Substitutions in a nanobody against a Rathayibacter DUF3194 protein

The target is a DUF3194 domain-containing protein from an unclassified Rathayibacter.

Target sequence: MQQMTHASATFTTTDEVCAALLAFVGSIDAGGPSESVAVPALRVDGQAMKVRMTLNADSAFVVVPVDADPQDENALAAASALAVDELRGRTENHR

Starting nanobody, numbered sequentially along the chain: QVQLQESGGGLVQAGGSLRLSCAASGRTSSIFQMGWFRKAPGKEREFVAAISLSSGRTYYADSVKGRFAFSRDNAKNTVYLQMNSLKPEDTAVYYCVAIETIRDSPLVEILYYYWGQGTQVTVSS

Predicted structure:
Amino acid sequence: MQQMTHASATFTTTDEVCAALLAFVGSIDAGGPSESVAVPALRVDGQAMKVRMTLNADSAFVVVPVDADPQDENALAAASALAVDELRGRTENHR
Amino acid sequence: QVQLQESGGGLVQAGGSLRLSCAASGRTSSIFQMGWFRKAPGKEREFVAAISLSSGRTYYADSVKGRFAFSRDNAKNTVYLQMNSLKPEDTAVYYCVAIETIRDSPLVEILYYYWGQGTQVTVSS
């Protein structure tokens, strides 16, 4: 799993969501409008949630790998696959 | 307030097929996703397959891709998992799951999981 920090907010998500989110941000046109995304994440107490954020071409993430309990990965698995599919589709639409 | 009923498990020879069913009842209007997980003895519960109820898109764990097929019947609030080319490694208790979101704040939705009781699938060599 990956711990990600954006705009002073820190959340933990799956490797696949992290990769898709970074690819999505990399596909945003410089000077283009901001875009809203929602991603599955774990709160520090282990609660599964979806977190919405606004991104543009200048958005940056600090990414730190973290050890994952298999239960934590399973808690996000279904939501992660949906999010990855959506993010990949939006990335392709930027082309 | 969502109840899930699984059926269709059983004993089958390797290479055989089974079809699992999961019927959802209660307040199902806020459910946005349904899926299947499995638990084998001595292993952690693992993700198998899921479907988005809004888009109808499906996706699968790599271990089952190409062998399992997810579908649904909206008229019955029922989802199905067709399991083909079964292997002894597929032996597990299979759990249906439904996922709802509840808005916590403008930026955060909490995910709540509803689990079925599980149905045993046993694949003999």
């Amino acid at each position: 799993m990956q711990q990600m920090t954006h705009a002073s907010a820190t959340f933990t998500t799956t490797d696949e969501v992290c990769a898709a989110l970074l690819a999505f941000v990399g596909s945003i046109d410089a000077g283009g409008p901001s875009e809203s995304v929602a991603v599955p994440a774990l709160r520090v107490d282990g609660q599964a949630m979806k977190v919405r954020m606004t991104l543009n071409a200048d958005s940056a993430f600090v990414v730190v790998p973290v050890d994952a309990d298999p239960q934590d990965e399973n808690a996000l698995a279904a939501a992660s696959a949906l999010a990855v599919d959506e993010l990949r589709g939006r990335t392709e639409n930027h082309r | 307030q969502v109840q899930l009923q699984e059926s269709g498990g059983g004993l089958v020879q390797a290479g055989g097929s089974l079809r699992l069913s999961c019927a959802a009842s209660g307040r199902t209007s806020s459910i946005f996703q349904m899926g299947w997980f499995r638990k084998a003895p001595g292993k952690e519960r693992e993700f198998v397959a899921a479907i988005s109820l809004s888009s109808g898109r499906t996706y699968y764990a790599d271990s089952v891709k190409g062998r399992f097929a997810f579908s649904r019947d909206n008229a019955k609030n029922t989802v199905y998992l067709q399991m083909n080319s079964l292997k002894p490694e597929d032996t597990a208790v299979y759990y249906c799951v439904a996922i709802e979101t509840i808005r916590d704040s403008p930026l955060v939705e909490i995910l709540y999981y509803y689990w079925g009781q599980g149905t045993q699938v046993t694949v003999s060599s």

Every structure and outcome here is a computational prediction, and no binding was measured.

Step 1. What does Y59Q/E109D do to the starting design? Result: Predicted affinity is higher. In CDR2, Q59 keeps tyrosine's contacts with target A81 and L82 and adds a hydrogen bond to D85. In CDR3, the shorter D109 retains the backbone hydrogen bond to target K50 and gains a salt bridge with R52. Either new bond could contribute, and the pair becomes the incumbent.

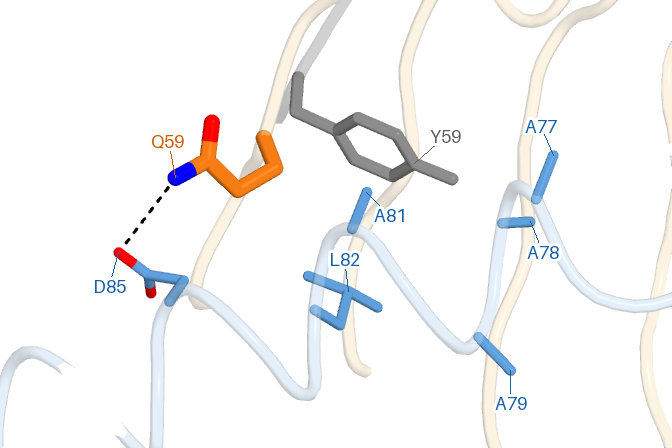
Y59Q beside target A81, L82 and D85, with the old side chain gray, the new one orange and target residues blue. Each close-up shows one of several predicted models, with close polar atoms joined by dashes; only those that persist from model to model count as bonds in the text.

Step 2. How does R57W/Y112K compare with the incumbent? Result: It ranks far worse, and the model cannot place it reliably. Tryptophan cannot reproduce the salt bridge from CDR2's R57 to target D85, whereas Y112 only grazed target Q47. The lost charge is the likelier cause, though the substitutions are not separated.

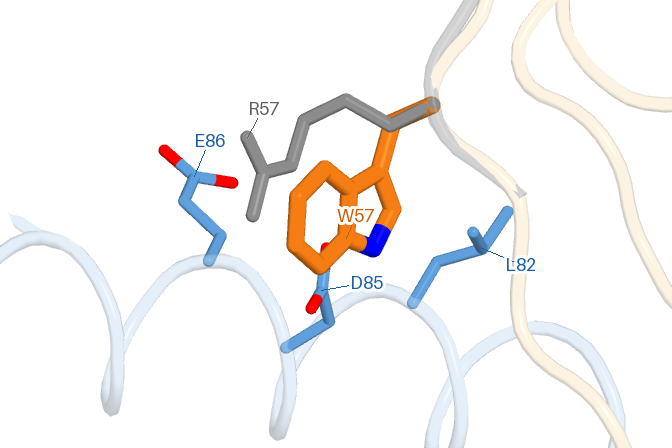
R57W laid onto the earlier pose, near target L82, D85 and E86.

Step 3. What happens with D109W? Result: The variant is predicted to bind much more weakly, with no dependable binding geometry. A bulky neutral ring replaces the carboxylate that paired with target R52, so lost attraction and crowding are both plausible.

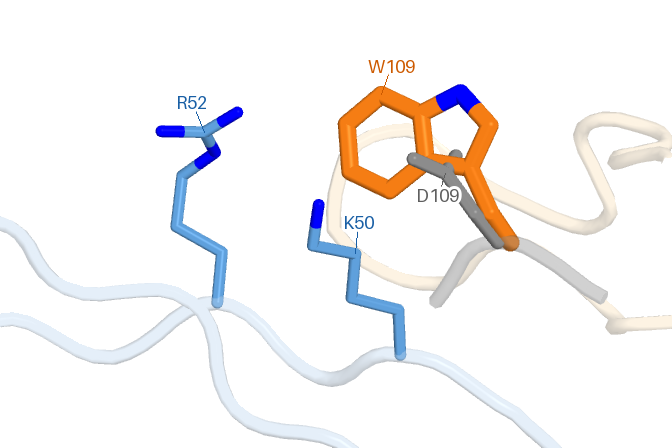
D109W with target K50 and R52.

Step 4. What comes of I31N/Q33E in CDR1? Result: The calculation favors the pair, which is carried forward. Position 31 makes no lasting target contact either way. E33 gives up glutamine's hydrogen bond to the target A78 backbone, stays against L82 and forms a salt bridge with K50. That pairing may help, although it comes and goes in later models.

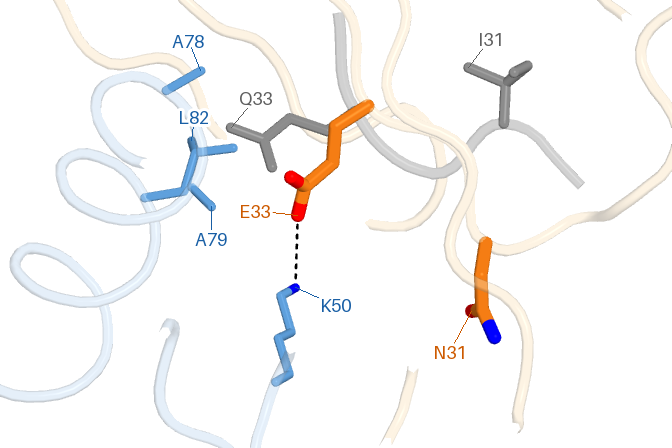
Q33E and I31N, with target K50, A78, A79 and L82.

Step 5. How does L107Y in CDR3 fare? Result: Predicted affinity is higher, and Y107 joins the incumbent. Both residues make the same backbone hydrogen bond with target R52, so the contacts leave the gain unexplained.

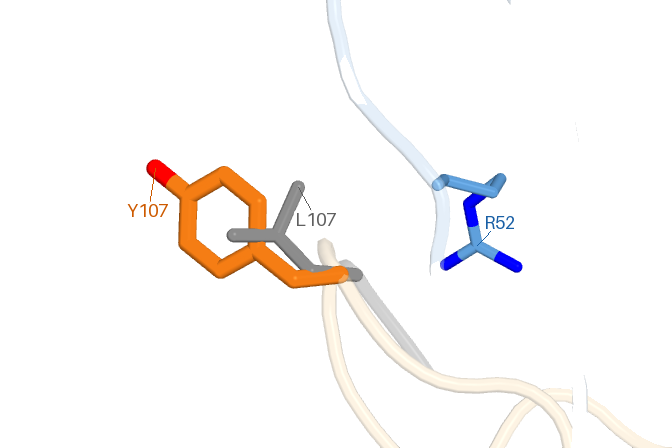
L107Y beside target R52.

Step 6. What is the effect of I99R/D109K in CDR3? Result: It is strongly disfavored, and its placement is uncertain. I99 only brushed target A78. Lysine at 109 would turn the attraction to target R52 into repulsion, though the arginine at 99 may also matter.

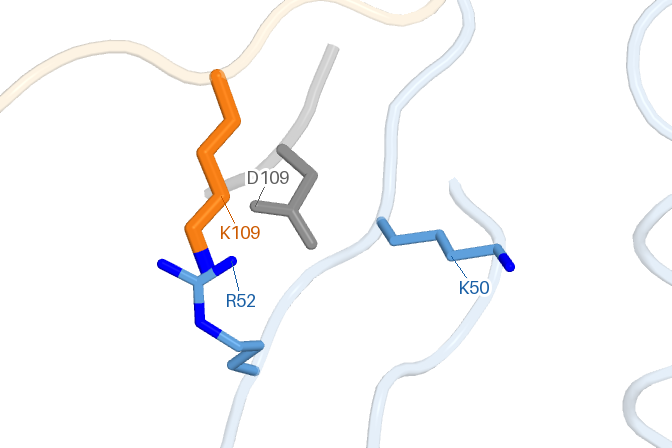
D109K laid onto the earlier pose, with target K50 and R52.

Step 7. What does V108Y do? Result: It is expected to reduce affinity and is set aside. This CDR3 valine rests against target M49, and tyrosine touches V51 as well. The added contact does not explain the decline.

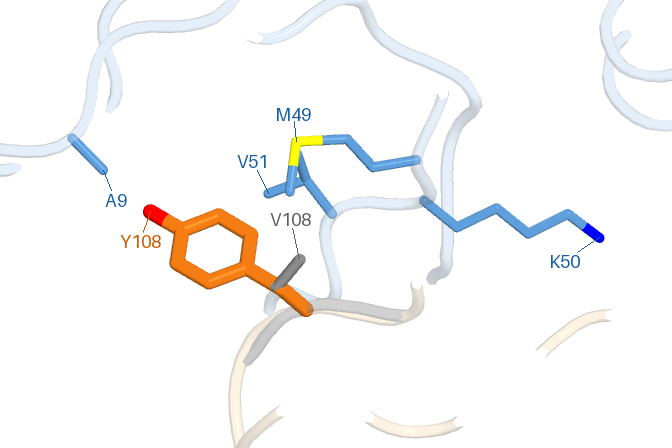
V108Y among target M49, K50 and V51.

Step 8. And S29I/V108Y together? Result: The pair ranks better and becomes the incumbent. Y108 lies against target M49, as valine did, while position 29 in CDR1 has no stable target contact before or after. Comparison with step 7 points to S29I, perhaps acting through loop shape, but the contacts offer no mechanism.

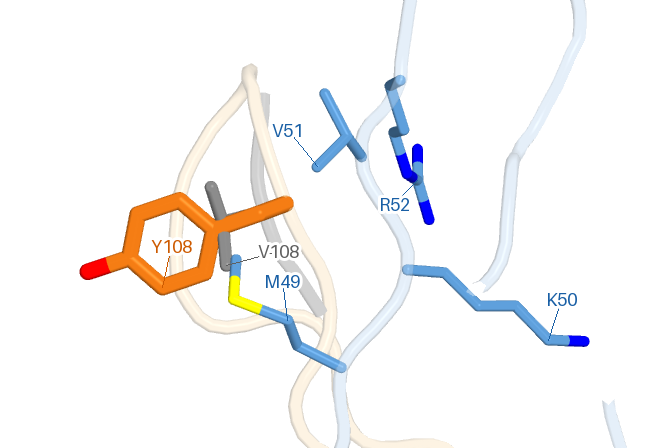
V108Y with target M49, K50, V51 and R52.

Step 9. How does D109K/L111M compare? Result: Predicted affinity is much lower, with no trustworthy pose. Lysine again replaces the acidic partner of target R52. CDR3's L111 nestled against target A48, M49 and K50, but methionine's effect there cannot be separated from the charge reversal.

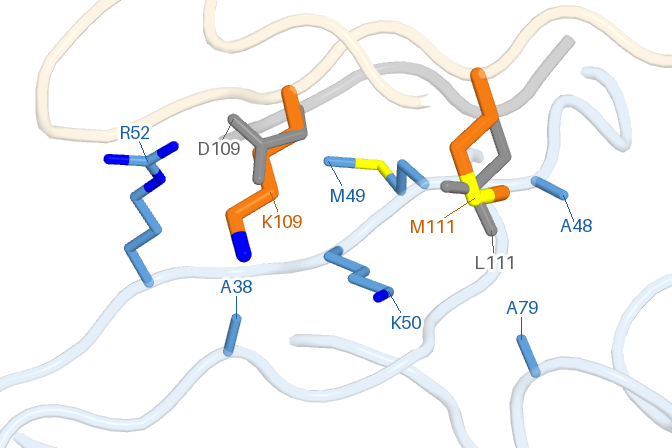
L111M and D109K laid onto the earlier pose, near target A48, M49, K50 and R52.

Step 10. What about R57Y? Result: This variant is predicted to bind far more weakly. Arginine lay against target D85 and formed a salt bridge with it, whereas tyrosine only skims L82 and D85. This single substitution supports the inference from step 2 that the positive charge matters.

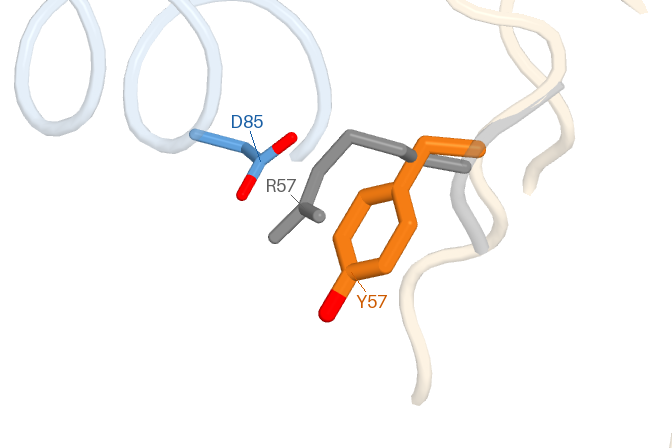
R57Y beside target D85.

Step 11. What follows from Y108Q? Result: The ranking is essentially unchanged, so Y108 stays. Glutamine also leans on target M49, suggesting that this contact needs no aromatic ring.

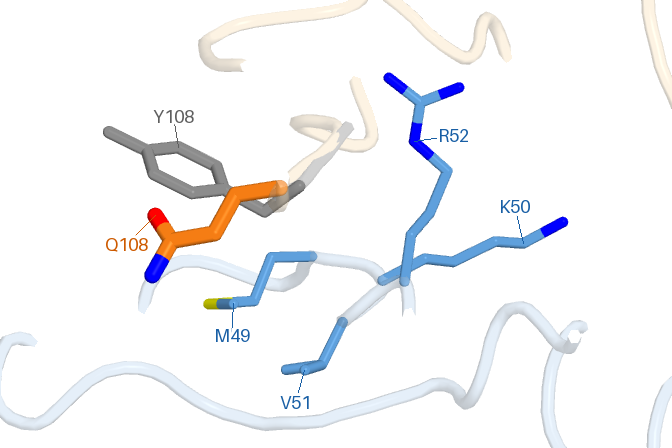
Y108Q near target M49, K50, V51 and R52.

Step 12. How does Y107L/Y108S fare? Result: Predicted affinity is about the same, and the incumbent stands. L107 keeps the backbone bond to target R52, while the small S108 loses most contact with M49. New contacts may compensate: binder D104 meets target M49, S105 hydrogen-bonds to R52, and E33 pairs with K50 again.

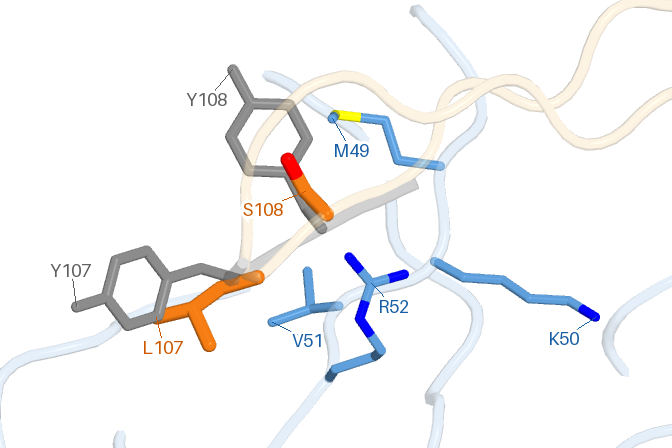
Y107L and Y108S with target M49, K50, V51 and R52.

Step 13. And Y107N/Y108Q? Result: The calculation shows no clear preference, so both tyrosines remain. N107 preserves the backbone bond to target R52, Q108 touches M49, and binder E33 again pairs with K50. A bond made through the backbone can plausibly survive quite different side chains.

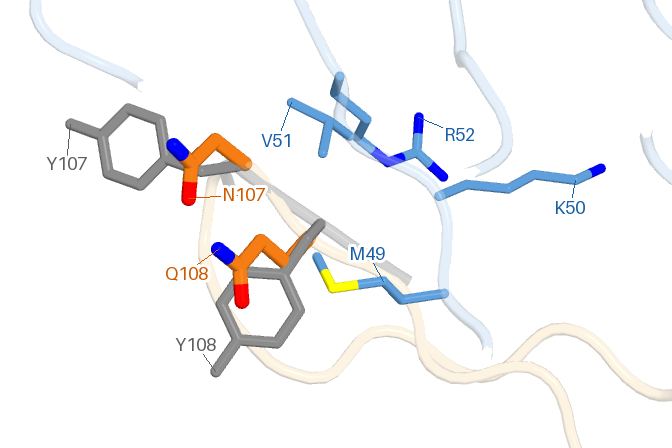
Y107N and Y108Q with target M49, K50, V51 and R52.

Step 14. What does D109P do? Result: It ranks far worse, and no reliable complex emerges. Proline lacks both a charge to pair with target R52 and a backbone NH for bonding to the strand at K50. Like tryptophan and lysine here, it removes the acid, which may be the common cause.

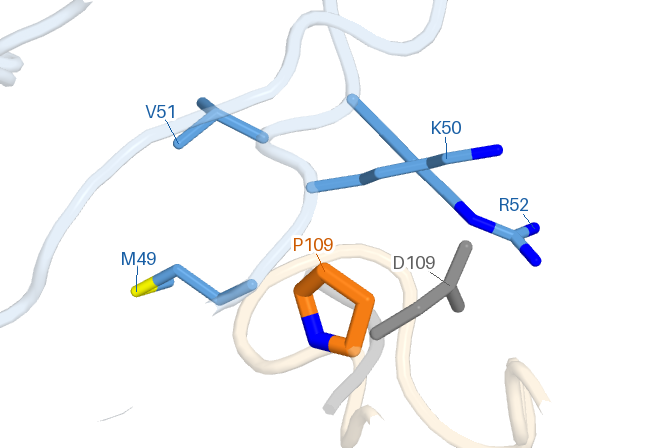
D109P laid onto the earlier pose, along target M49, K50, V51 and R52.

Step 15. What is the effect of I51P/I110F? Result: The pair is expected to reduce affinity sharply, and its pose is unresolved. I51 in CDR2 hardly met target L82, but proline could distort the nanobody's own strand. In CDR3, phenylalanine might crowd target Q47, where I110 rested. Neither effect is isolated.

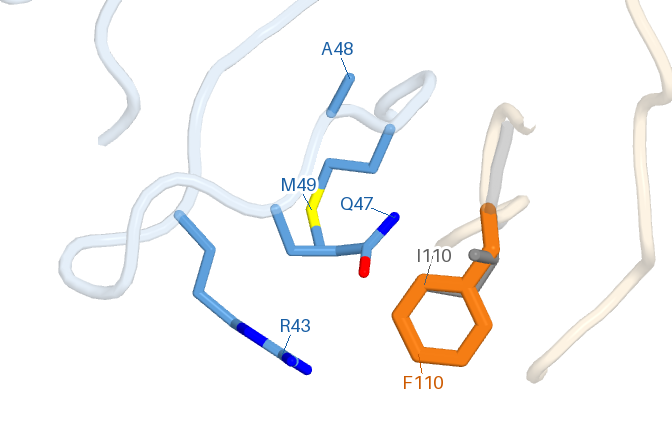
I110F near target R43, Q47, A48 and M49.

Step 16. How does R57K/L111P compare? Result: Predicted affinity is far lower, with no credible placement. Lysine keeps the charge facing target D85 but has less reach. The L111 backbone hydrogen-bonded to target Q47 and A48, an arrangement proline would probably disrupt, so this says little about lysine alone.

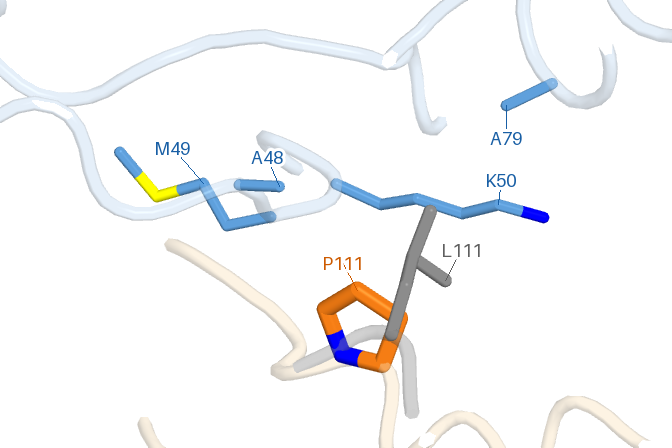
L111P with target A48, M49, K50 and A79.

Step 17. What happens with Y113H in CDR3? Result: It ranks about level, and Y113 is retained. Tyrosine's hydrogen bond to the target A75 backbone gives way to light contact with A48 and A75, so that bond appears dispensable.

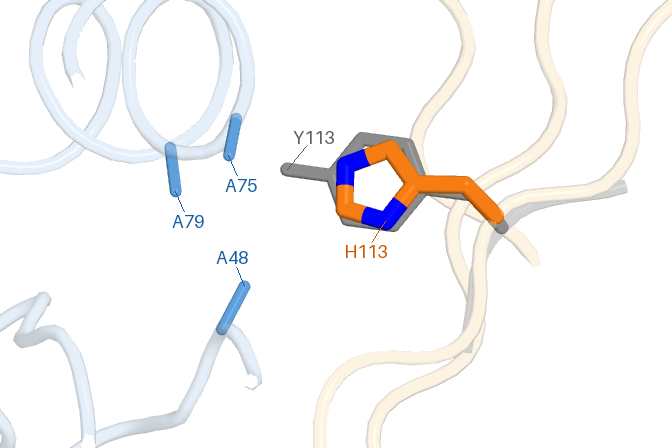
Y113H near target A48, A75 and A79.

Step 18. And Y113V? Result: It is strongly disfavored and is not adopted. Valine only grazes target A75. Binder I99 gains contact with target A78 and A79 and E33 pairs with K50, but framework R45 loses its hydrogen bond to N74 and F47 leaves A77 and A78. Since histidine was tolerated, a ring at 113 may help seat the framework against the helix.

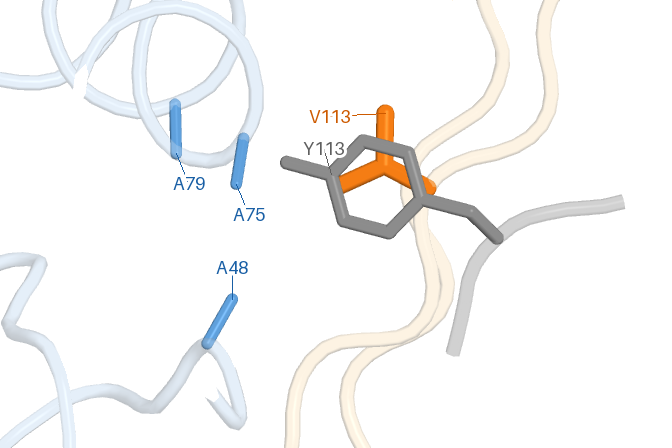
Y113V near target A48, A75 and A79.

The best design overall is the incumbent from step 8, carrying S29I/I31N/Q33E/Y59Q/L107Y/V108Y/E109D. It ranks far better than the start, and its interface is predicted with confidence.

Final sequence: QVQLQESGGGLVQAGGSLRLSCAASGRTISNFEMGWFRKAPGKEREFVAAISLSSGRTQYADSVKGRFAFSRDNAKNTVYLQMNSLKPEDTAVYYCVAIETIRDSPYYDILYYYWGQGTQVTVSS

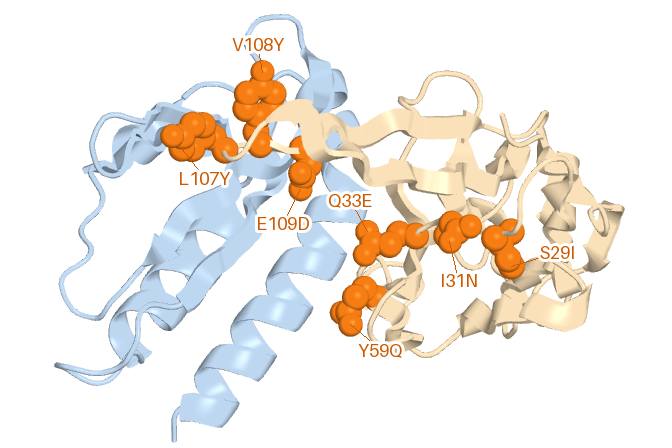
The whole final complex, with the target pale blue, the binder pale orange and side chains that differ from the start as orange spheres.

What does this target want from a binder? The predictions favor a CDR3 that runs along the target's Q47 to R52 strand, hydrogen-bonding through the backbone at binder positions 107, 109 and 111. They favor aspartate at 109, facing target R52, while the side chains at 107 and 108 have considerable freedom. Aliphatic I110 and L111 are best kept, although they were only changed alongside other substitutions.

On the target helix, the favored arrangement has binder R57 and Q59 meeting D85, with binder F37, F47 and A50 covering the alanine-rich face around A78, and E33 against L82. A ring, tyrosine or histidine, suits position 113 near target A75. The calculations argue against aromatic residues at 57, valine at 113, loss of the acid at 109, and proline in the stretch that pairs with the target strand.